# Design review: a nanobody against a YCII-related domain-containing protein

The target is a YCII-related domain-containing protein from an Actinomycetes bacterium.

Target sequence: MNRLMIIARLHEGAHDEAEELIAKGPPFDVEELGFHRHAAYLTAGEVAFLFEAPEVEWIVNDIVDDPVMAAAFGPWQKLIDGPPRIAHERFYWSRDSNKLGVGLGV

Starting nanobody, numbered sequentially: QVQLVETGGGLVQPGGSLKLSCAASGSDFHDYINGWYRQAPGKQRELVATMWGGWGSWSEDSVKGRFTISRDNAKNTVYLQMNSLKPEDTAVYYCNADDILYGGNEYWGQGTQVTVSS

The two are predicted to dock like this:
């Protein structure tokens, strides 16, 4: 069980529209793609998406090359300022490690 | 271990074109997040262009409309098409790939020199 984040800067003034897109939910079926968890985070100037799955890196890498997924994320392309970035997990803890698998980065 | 090798650099006149190639060795190169960077003498390495597979590509403002990044998955090769070259584009050009699959180590080539001069 691994986690991976995609982080992107937002254009000035894009925060409210980004919040609106997030509220509609992800443009894909999280369970069908094999994700165990998915979350979105927002600051004034950035959005971050968390993905959790046993082989999350392979799933995300395949999505990056998928034209259907690229089209589904089309509304985000207008809101982001510059390329997205990957944040790789360095430490993880959860209260219920027996259900989620535990990876300690230390 | 993946090795990246850049080719296609050289001396060109202002207004000219070059196409840089970045070939990956090894059967394990499956990363679809690719980039081109450049470093001029005495300056920090800067991002020139990047692509996220079919999701899109981004270029630095100074090269936007002139440089295009692309990838041929069958050849495991990433390209940078450079048009309308200016003396300010003179630098060593490096290709890179983000290693999503194996813990986030980036792969870098050794670079290819591009010189734009009369």
């Amino acid at each position: 069980m691994n986690r991976l984040m995609i982080i992107a800067r937002l254009h000035e003034g894009a925060h409210d529209e980004a919040e609106e897109l997030i509220a509609k939910g992800p443009p894909f079926d999280v369970e069908e793609l094999g994700f165990h968890r998915h979350a979105a985070y927002l600051t004034a100037g950035e959005v971050a998406f968390l993905f959790e799955a046993p082989e999350v890196e392979w799933i995300v890498n395949d999505i990056v090359d998928d034209p259907v997924m690229a089209a589904a994320f089309g509304p985000w392309q207008k809101l982001i300022d510059g390329p997205p970035r990957i944040a790789h997990e360095r430490f993880y803890w959860s209260r219920d490690s027996n259900k989620l698998g535990v990876g300690l980065g230390v | 271990q993946v090795q990246l090798v850049e080719t296609g650099g050289g001396l060109v006149q202002p207004g000219g074109s070059l196409k840089l190639s970045c070939a990956a060795s090894g059967s394990d190169f499956h990363d679809y997040i690719n980039g081109w960077y450049r470093q001029a003498p005495g300056k920090q390495r800067e991002l020139v262009a990047t692509m996220w597979g079919g999701w899109g590509s981004w270029s630095e403002d100074s090269v936007k409309g002139r440089f295009t990044i692309s990838r041929d998955n069958a050849k495991n090769t990433v390209y940078l098409q450079m048009n309308s070259l200016k003396p300010e584009d003179t630098a060593v050009y490096y290709c890179n790939a983000d290693d999503i699959l194996y813990g986030g180590n980036e792969y870098w080539g050794q670079g290819t020199q591009v010189t734009v001069s009369s």

Every structure and binding outcome here comes from computation, not measurement.

## I100R

The I100R mutant is set against the starting design, the first template, and its predicted binding is inferior. In CDR3, I100 rests against target E57 and N61, while the mutant cannot be placed reliably. A compact hydrophobic side chain may suit this spot better, despite the nearby acid.

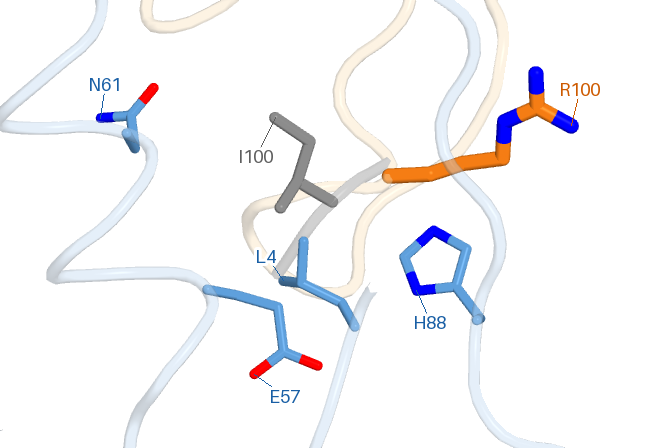
I100R beside target L4, E57, N61 and H88, with the old side chain gray, the new one orange and the target's residues blue. These views use one predicted model apiece and draw its polar contacts as dashes; the text follows the consensus of the predictions, so the two can differ.

## H30S/G54D/L101P

The H30S/G54D/L101P mutant's predicted affinity falls sharply. In the template, the backbones of H30 (CDR1) and G54 (CDR2) hydrogen-bond to target N61 and V64 respectively, and L101 (CDR3) lies against target E57, W58 and N61. With three substitutions and no dependable model, the cause is unresolved.

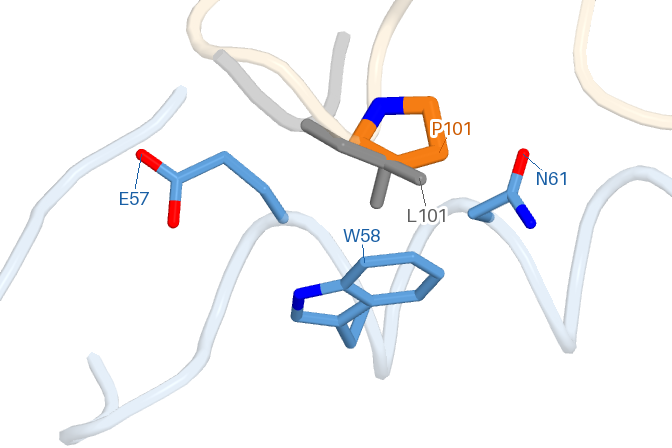
L101P beside target E57, W58 and N61.

## I33V/W58S/D99P

With I33V/W58S/D99P, computed affinity drops far below the template's. I33 (CDR1) touches target I86, D99 (CDR3) grazes target H88, and binder W58 (CDR2) covers the target loop at I80, G82, P83 and P84. The mutant's pose is uncertain; losing the large ring is one plausible cause.

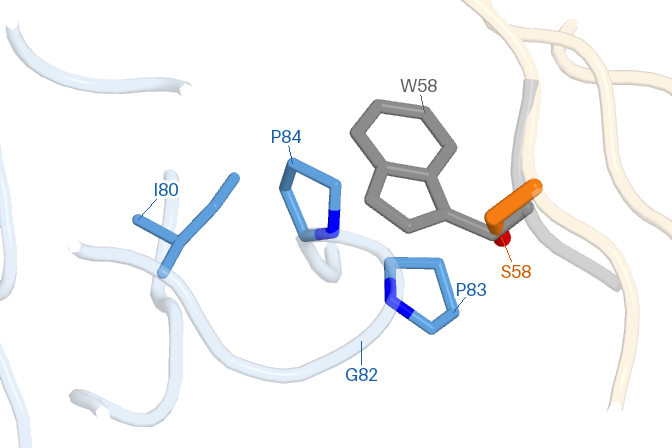
W58S, overlaid on the template's pose, with target I80, G82, P83 and P84.

## L101R

Compared with the template, L101R is predicted to bind better. The arginine keeps leucine's contacts with target W58 and N61 but leaves E57, and binder Y102 now meets target W58. Binder I33 and W55 give up contacts with target I86 and I63 respectively. A long side chain with a charged tip may suit this partly polar helix. The mutant becomes the template.

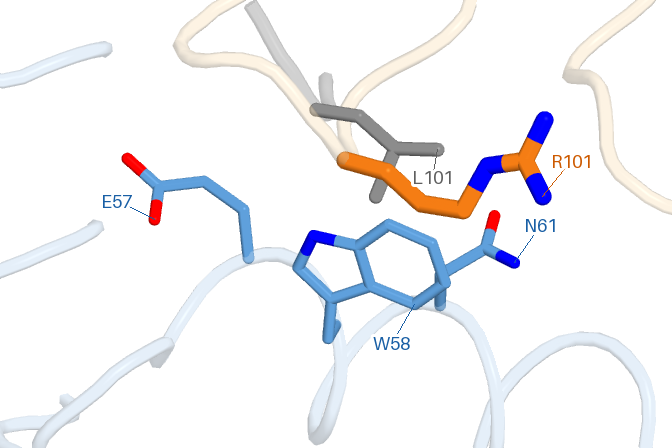
L101R beside target E57, W58 and N61.

## D31R

D31R leaves the modelled association about the same. In CDR1, D31 only brushes target N61, whereas R31 hydrogen-bonds to it through the backbone and forms a salt bridge with target D62. The added contacts bring no clear gain, and the template stays.

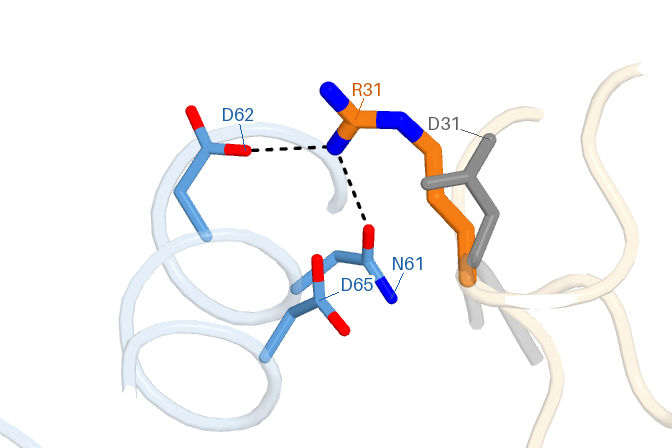
D31R beside target N61, D62 and D65.

## H30S

Set against the template, H30S is about equal in predicted binding. Binder H30 leans on target D65, which the shorter serine hardly reaches, so this contact seems to matter little in this template. The histidine is kept.

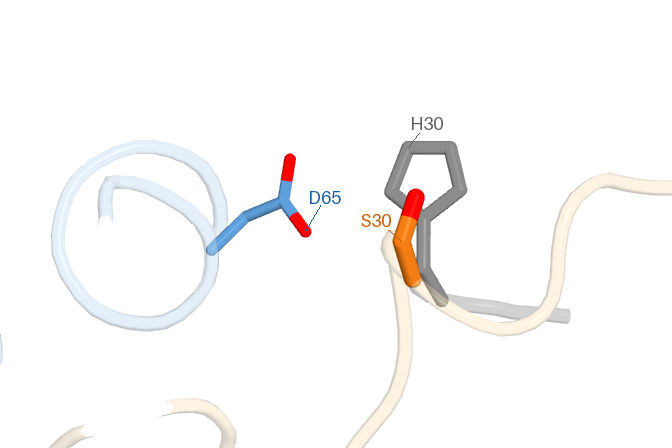
H30S beside target D65.

## W58M/Y102F/G104E

The W58M/Y102F/G104E mutant's expected affinity decreases steeply. In the template, binder W58 spans the target's I80–P84 loop, Y102 meets target W58, and G104 skims target H88. The mutant has no trustworthy placement, so the loss cannot be assigned to one substitution.

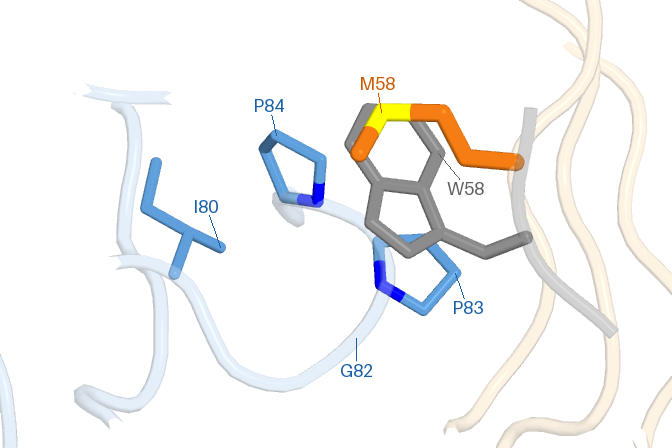
W58M beside target I80, G82, P83 and P84.

## G104Y

With G104Y, computed affinity is lower than the template's. Where the CDR3 glycine scarcely reaches target H88, tyrosine lies against target H88 and R90 and hydrogen-bonds to the latter. These new contacts do not explain the loss.

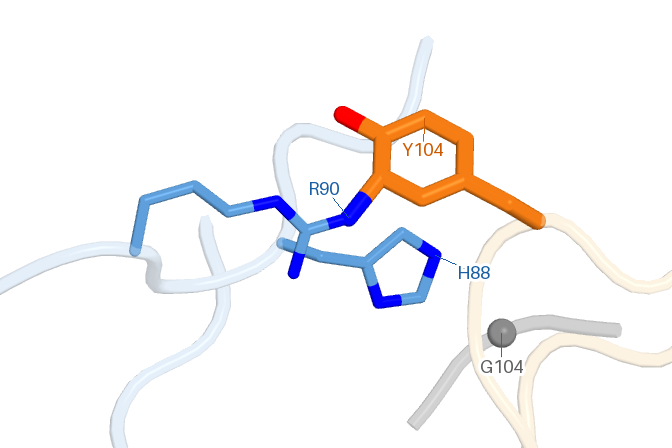
G104Y beside target H88 and R90.

## W58Y

Judged against the template, W58Y is predicted to bind worse. Tyrosine still covers target I80, G82, P83 and P84, but tryptophan's hydrogen bond to the G82 backbone disappears. This suggests that the loop favors the indole's size and its hydrogen-bond donor over a smaller aromatic ring.

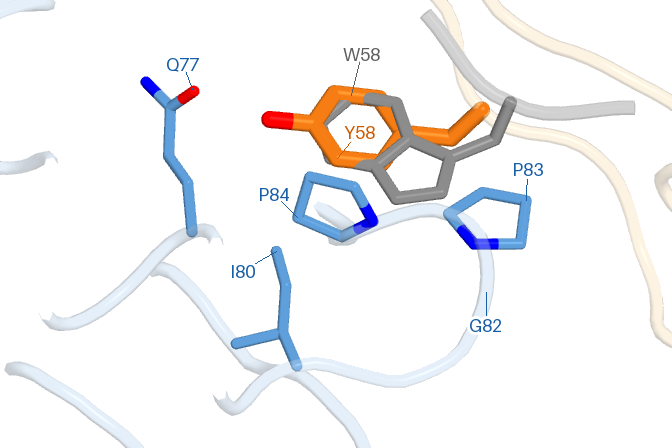
W58Y beside target Q77, I80, G82, P83 and P84.

## W58M

W58M greatly weakens the modelled association. Methionine reaches target P83 and P84 but loses I80, G82 and the hydrogen bond, and contacts gained elsewhere do not compensate. A flexible chain probably covers this loop less well than a flat ring. This substitution alone could account for the W58M/Y102F/G104E result.

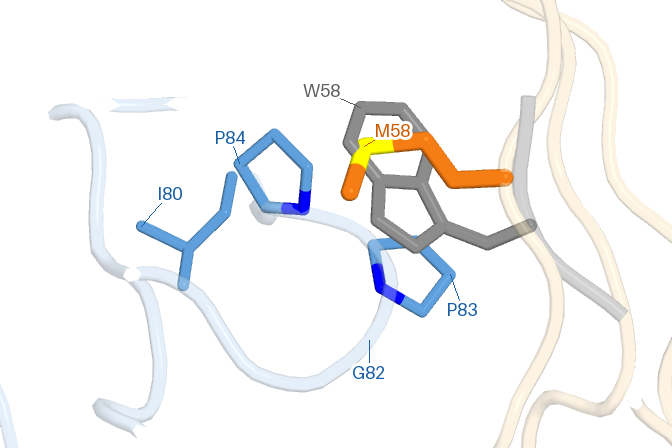
W58M beside target I80, G82, P83 and P84.

## D31R/G54H/G103Q

Set against the template, D31R/G54H/G103Q has superior predicted binding. Binder R31 replaces a faint contact with hydrogen bonds to target N61 and a salt bridge to D62. Where binder G54 only grazes target V64 and A70, H54 makes a backbone-to-backbone hydrogen bond with V64 and rests on D65 and P67. Q103 in CDR3 stays peripheral, and binder H30 gains a hydrogen bond to target D65. Since D31R alone is neutral, the gain probably needs another substitution, perhaps G54H, though that is not isolated. This mutant becomes the template.

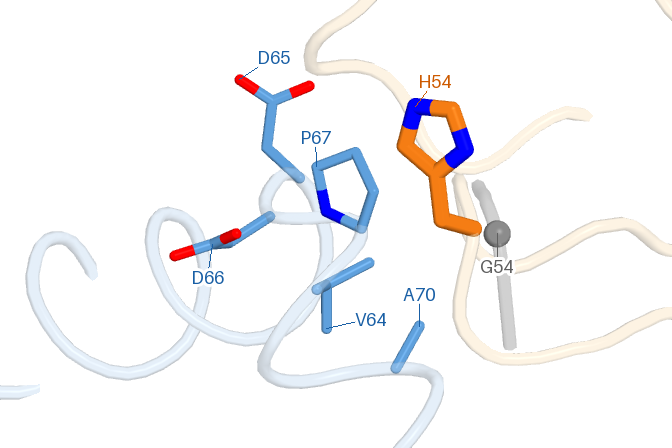
G54H beside target V64, D65, D66, P67 and A70.

## R31G/G53E/R101D

The R31G/G53E/R101D mutant's predicted affinity falls a long way. Binder G31 loses the bonds to target N61 and D62, E53 (CDR2) puts a negative charge near target D65, and D101 only brushes target E57, W58 and N61. Removing arginines and adding acids plausibly clashes with this acidic helix, though the individual effects are unknown.

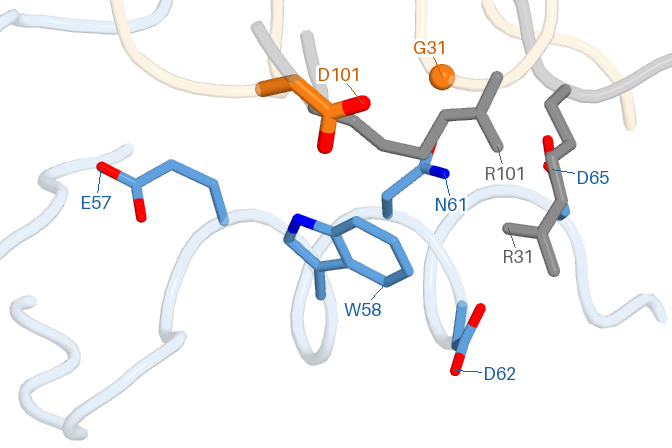
R101D and R31G beside target E57, W58, N61, D62 and D65.

## W52L/Y102Q/Q103S

With W52L/Y102Q/Q103S, computed affinity is far below the template's. In CDR2, leucine retains target V64 and P84 but loses tryptophan's reach to I6 and I86. Binder Q102 leaves target W58, while S103 gains contact with target H88 and a hydrogen bond to R90. The lost aromatic packing may outweigh those additions.

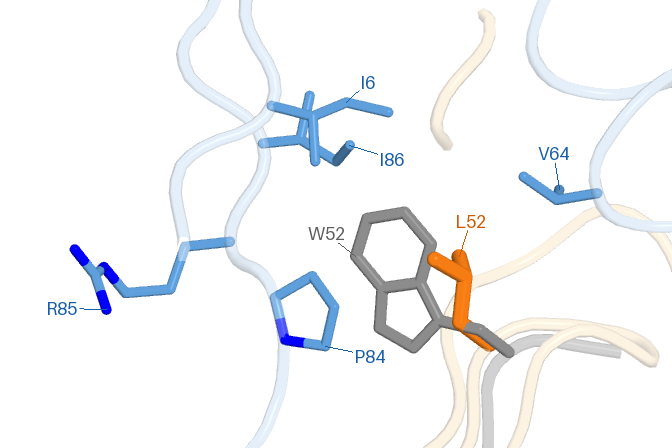
W52L beside target I6, V64, P84, R85 and I86.

## G53S/H54Y/G56D

Compared with the template, G53S/H54Y/G56D is expected to bind worse. Within CDR2, S53 gains a hydrogen bond to the target V64 backbone, but Y54 loses its own and shifts from target D65 and P67 to V64, A70 and Q77. Binder D56 remains marginal. Binder W52 and W58 also lose packing, so the rearranged loop may simply fit less well.

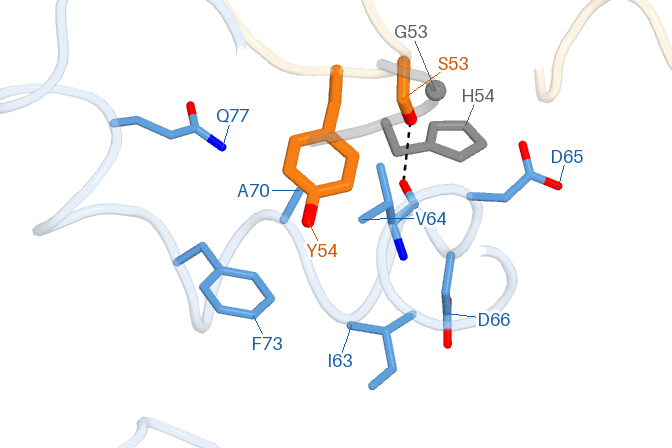
H54Y and G53S beside target I63, V64, D65, D66, A70, F73 and Q77.

## W55L

Relative to the template, W55L strengthens the predicted association. The CDR2 tryptophan lies on target F73, I80 and P84, with a backbone hydrogen bond to Q77; leucine instead settles against V64, A70 and F73. Binder W58 gains a hydrogen bond to the target I80 backbone, and R31 a salt bridge to target D65. The smaller hydrophobe may fit between these helical residues while letting its neighbours seat better. It is carried forward as the template.

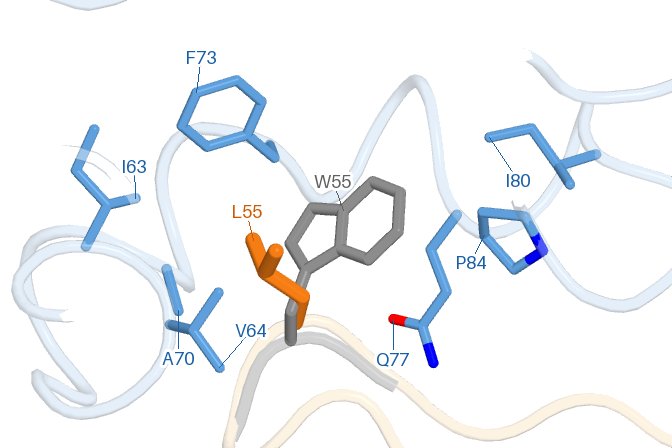
W55L beside target I63, V64, A70, F73, Q77, I80 and P84.

## D28S/H30S/L55W

Set against the template, D28S/H30S/L55W is far inferior in predicted binding. CDR1 position 28 has no persistent contact either way, and S30 drops the hydrogen bond to target D65. Binder W55 keeps leucine's partners and adds a backbone bond to target Q77, but R31 loses bonds to target N61 and D65. Reversing W55L probably explains part of the decline.

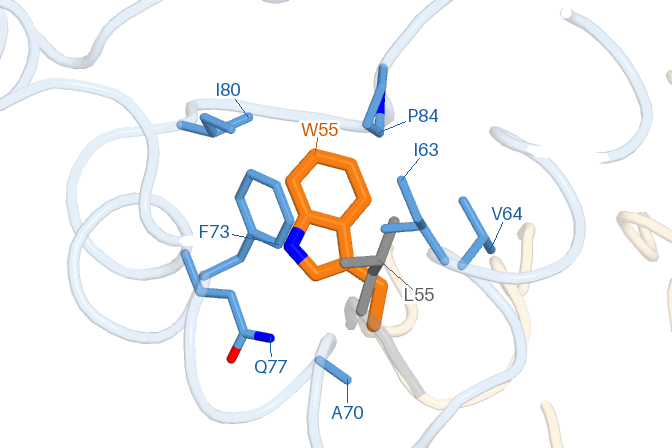
L55W beside target I63, V64, A70, F73, Q77, I80 and P84.

## R31Q/G56S/W58F

The R31Q/G56S/W58F mutant's computed affinity decreases sharply. Binder Q31 loses the salt bridges to target D62 and D65 and hardly meets N61, while S56 stays at the margin. Binder F58 holds only target G82 and P83, without the hydrogen bond to I80. Both the lost charge and the smaller ring may contribute.

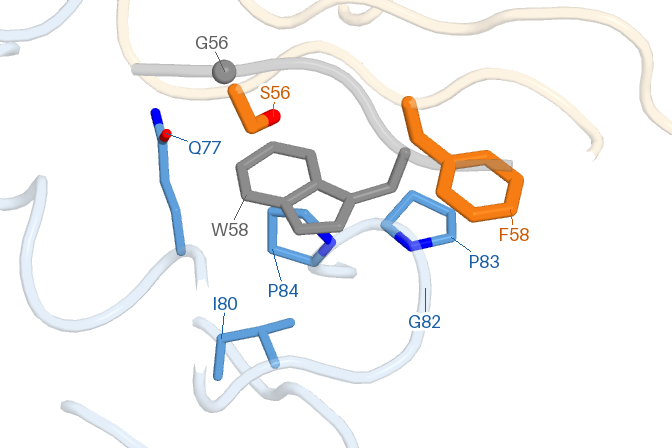
W58F and G56S beside target Q77, I80, G82, P83 and P84.

## H30S in the W55L template

With H30S, predicted affinity is now lower than the template's. Serine loses histidine's hydrogen bond to target D65, and neighbouring binder R31 loses its side-chain bonds to target N61, D62 and D65. The same substitution is neutral beside D31, so H30 may matter by supporting R31.

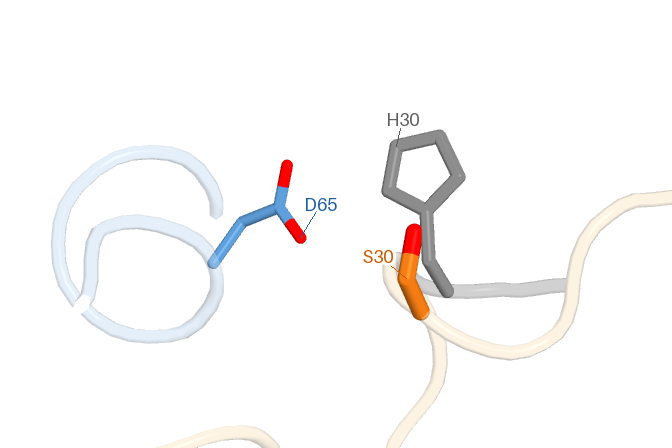
H30S beside target D65.

## D31R/G54H/W55L/L101R/G103Q

The best design carries these five substitutions. It is predicted to bind far better than the start, with moderate confidence in the modelled interface.

Final sequence: QVQLVETGGGLVQPGGSLKLSCAASGSDFHRYINGWYRQAPGKQRELVATMWGHLGSWSEDSVKGRFTISRDNAKNTVYLQMNSLKPEDTAVYYCNADDIRYQGNEYWGQGTQVTVSS

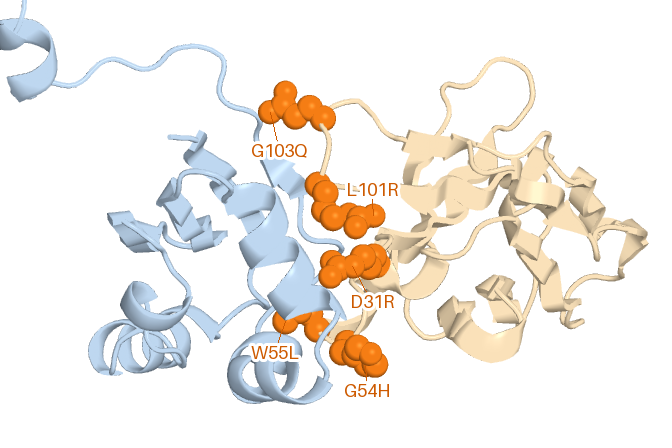
The final complex, with the target pale blue, the binder pale orange and side chains that differ from the start as orange spheres.

## What the predictions favor

The predictions favor a hydrophobic core in CDR2: tryptophan at 58 across the target's I80–P84 loop, leucine at 55 against target V64, A70 and F73, and probably tryptophan at 52 against target I6, P84 and I86.

Along the target's acidic E57–D65 helix, they favor arginine at binder 101 and the polar group of H30, R31 and H54, with I100 and Y102 supplying packing.

They disfavor smaller side chains at binder 58, arginine at 100, tyrosine at 104 and serine at 30 once R31 is present. Acids facing the helix at binder 53, 54 or 101 also look unfavorable, although that evidence comes only from combined substitutions.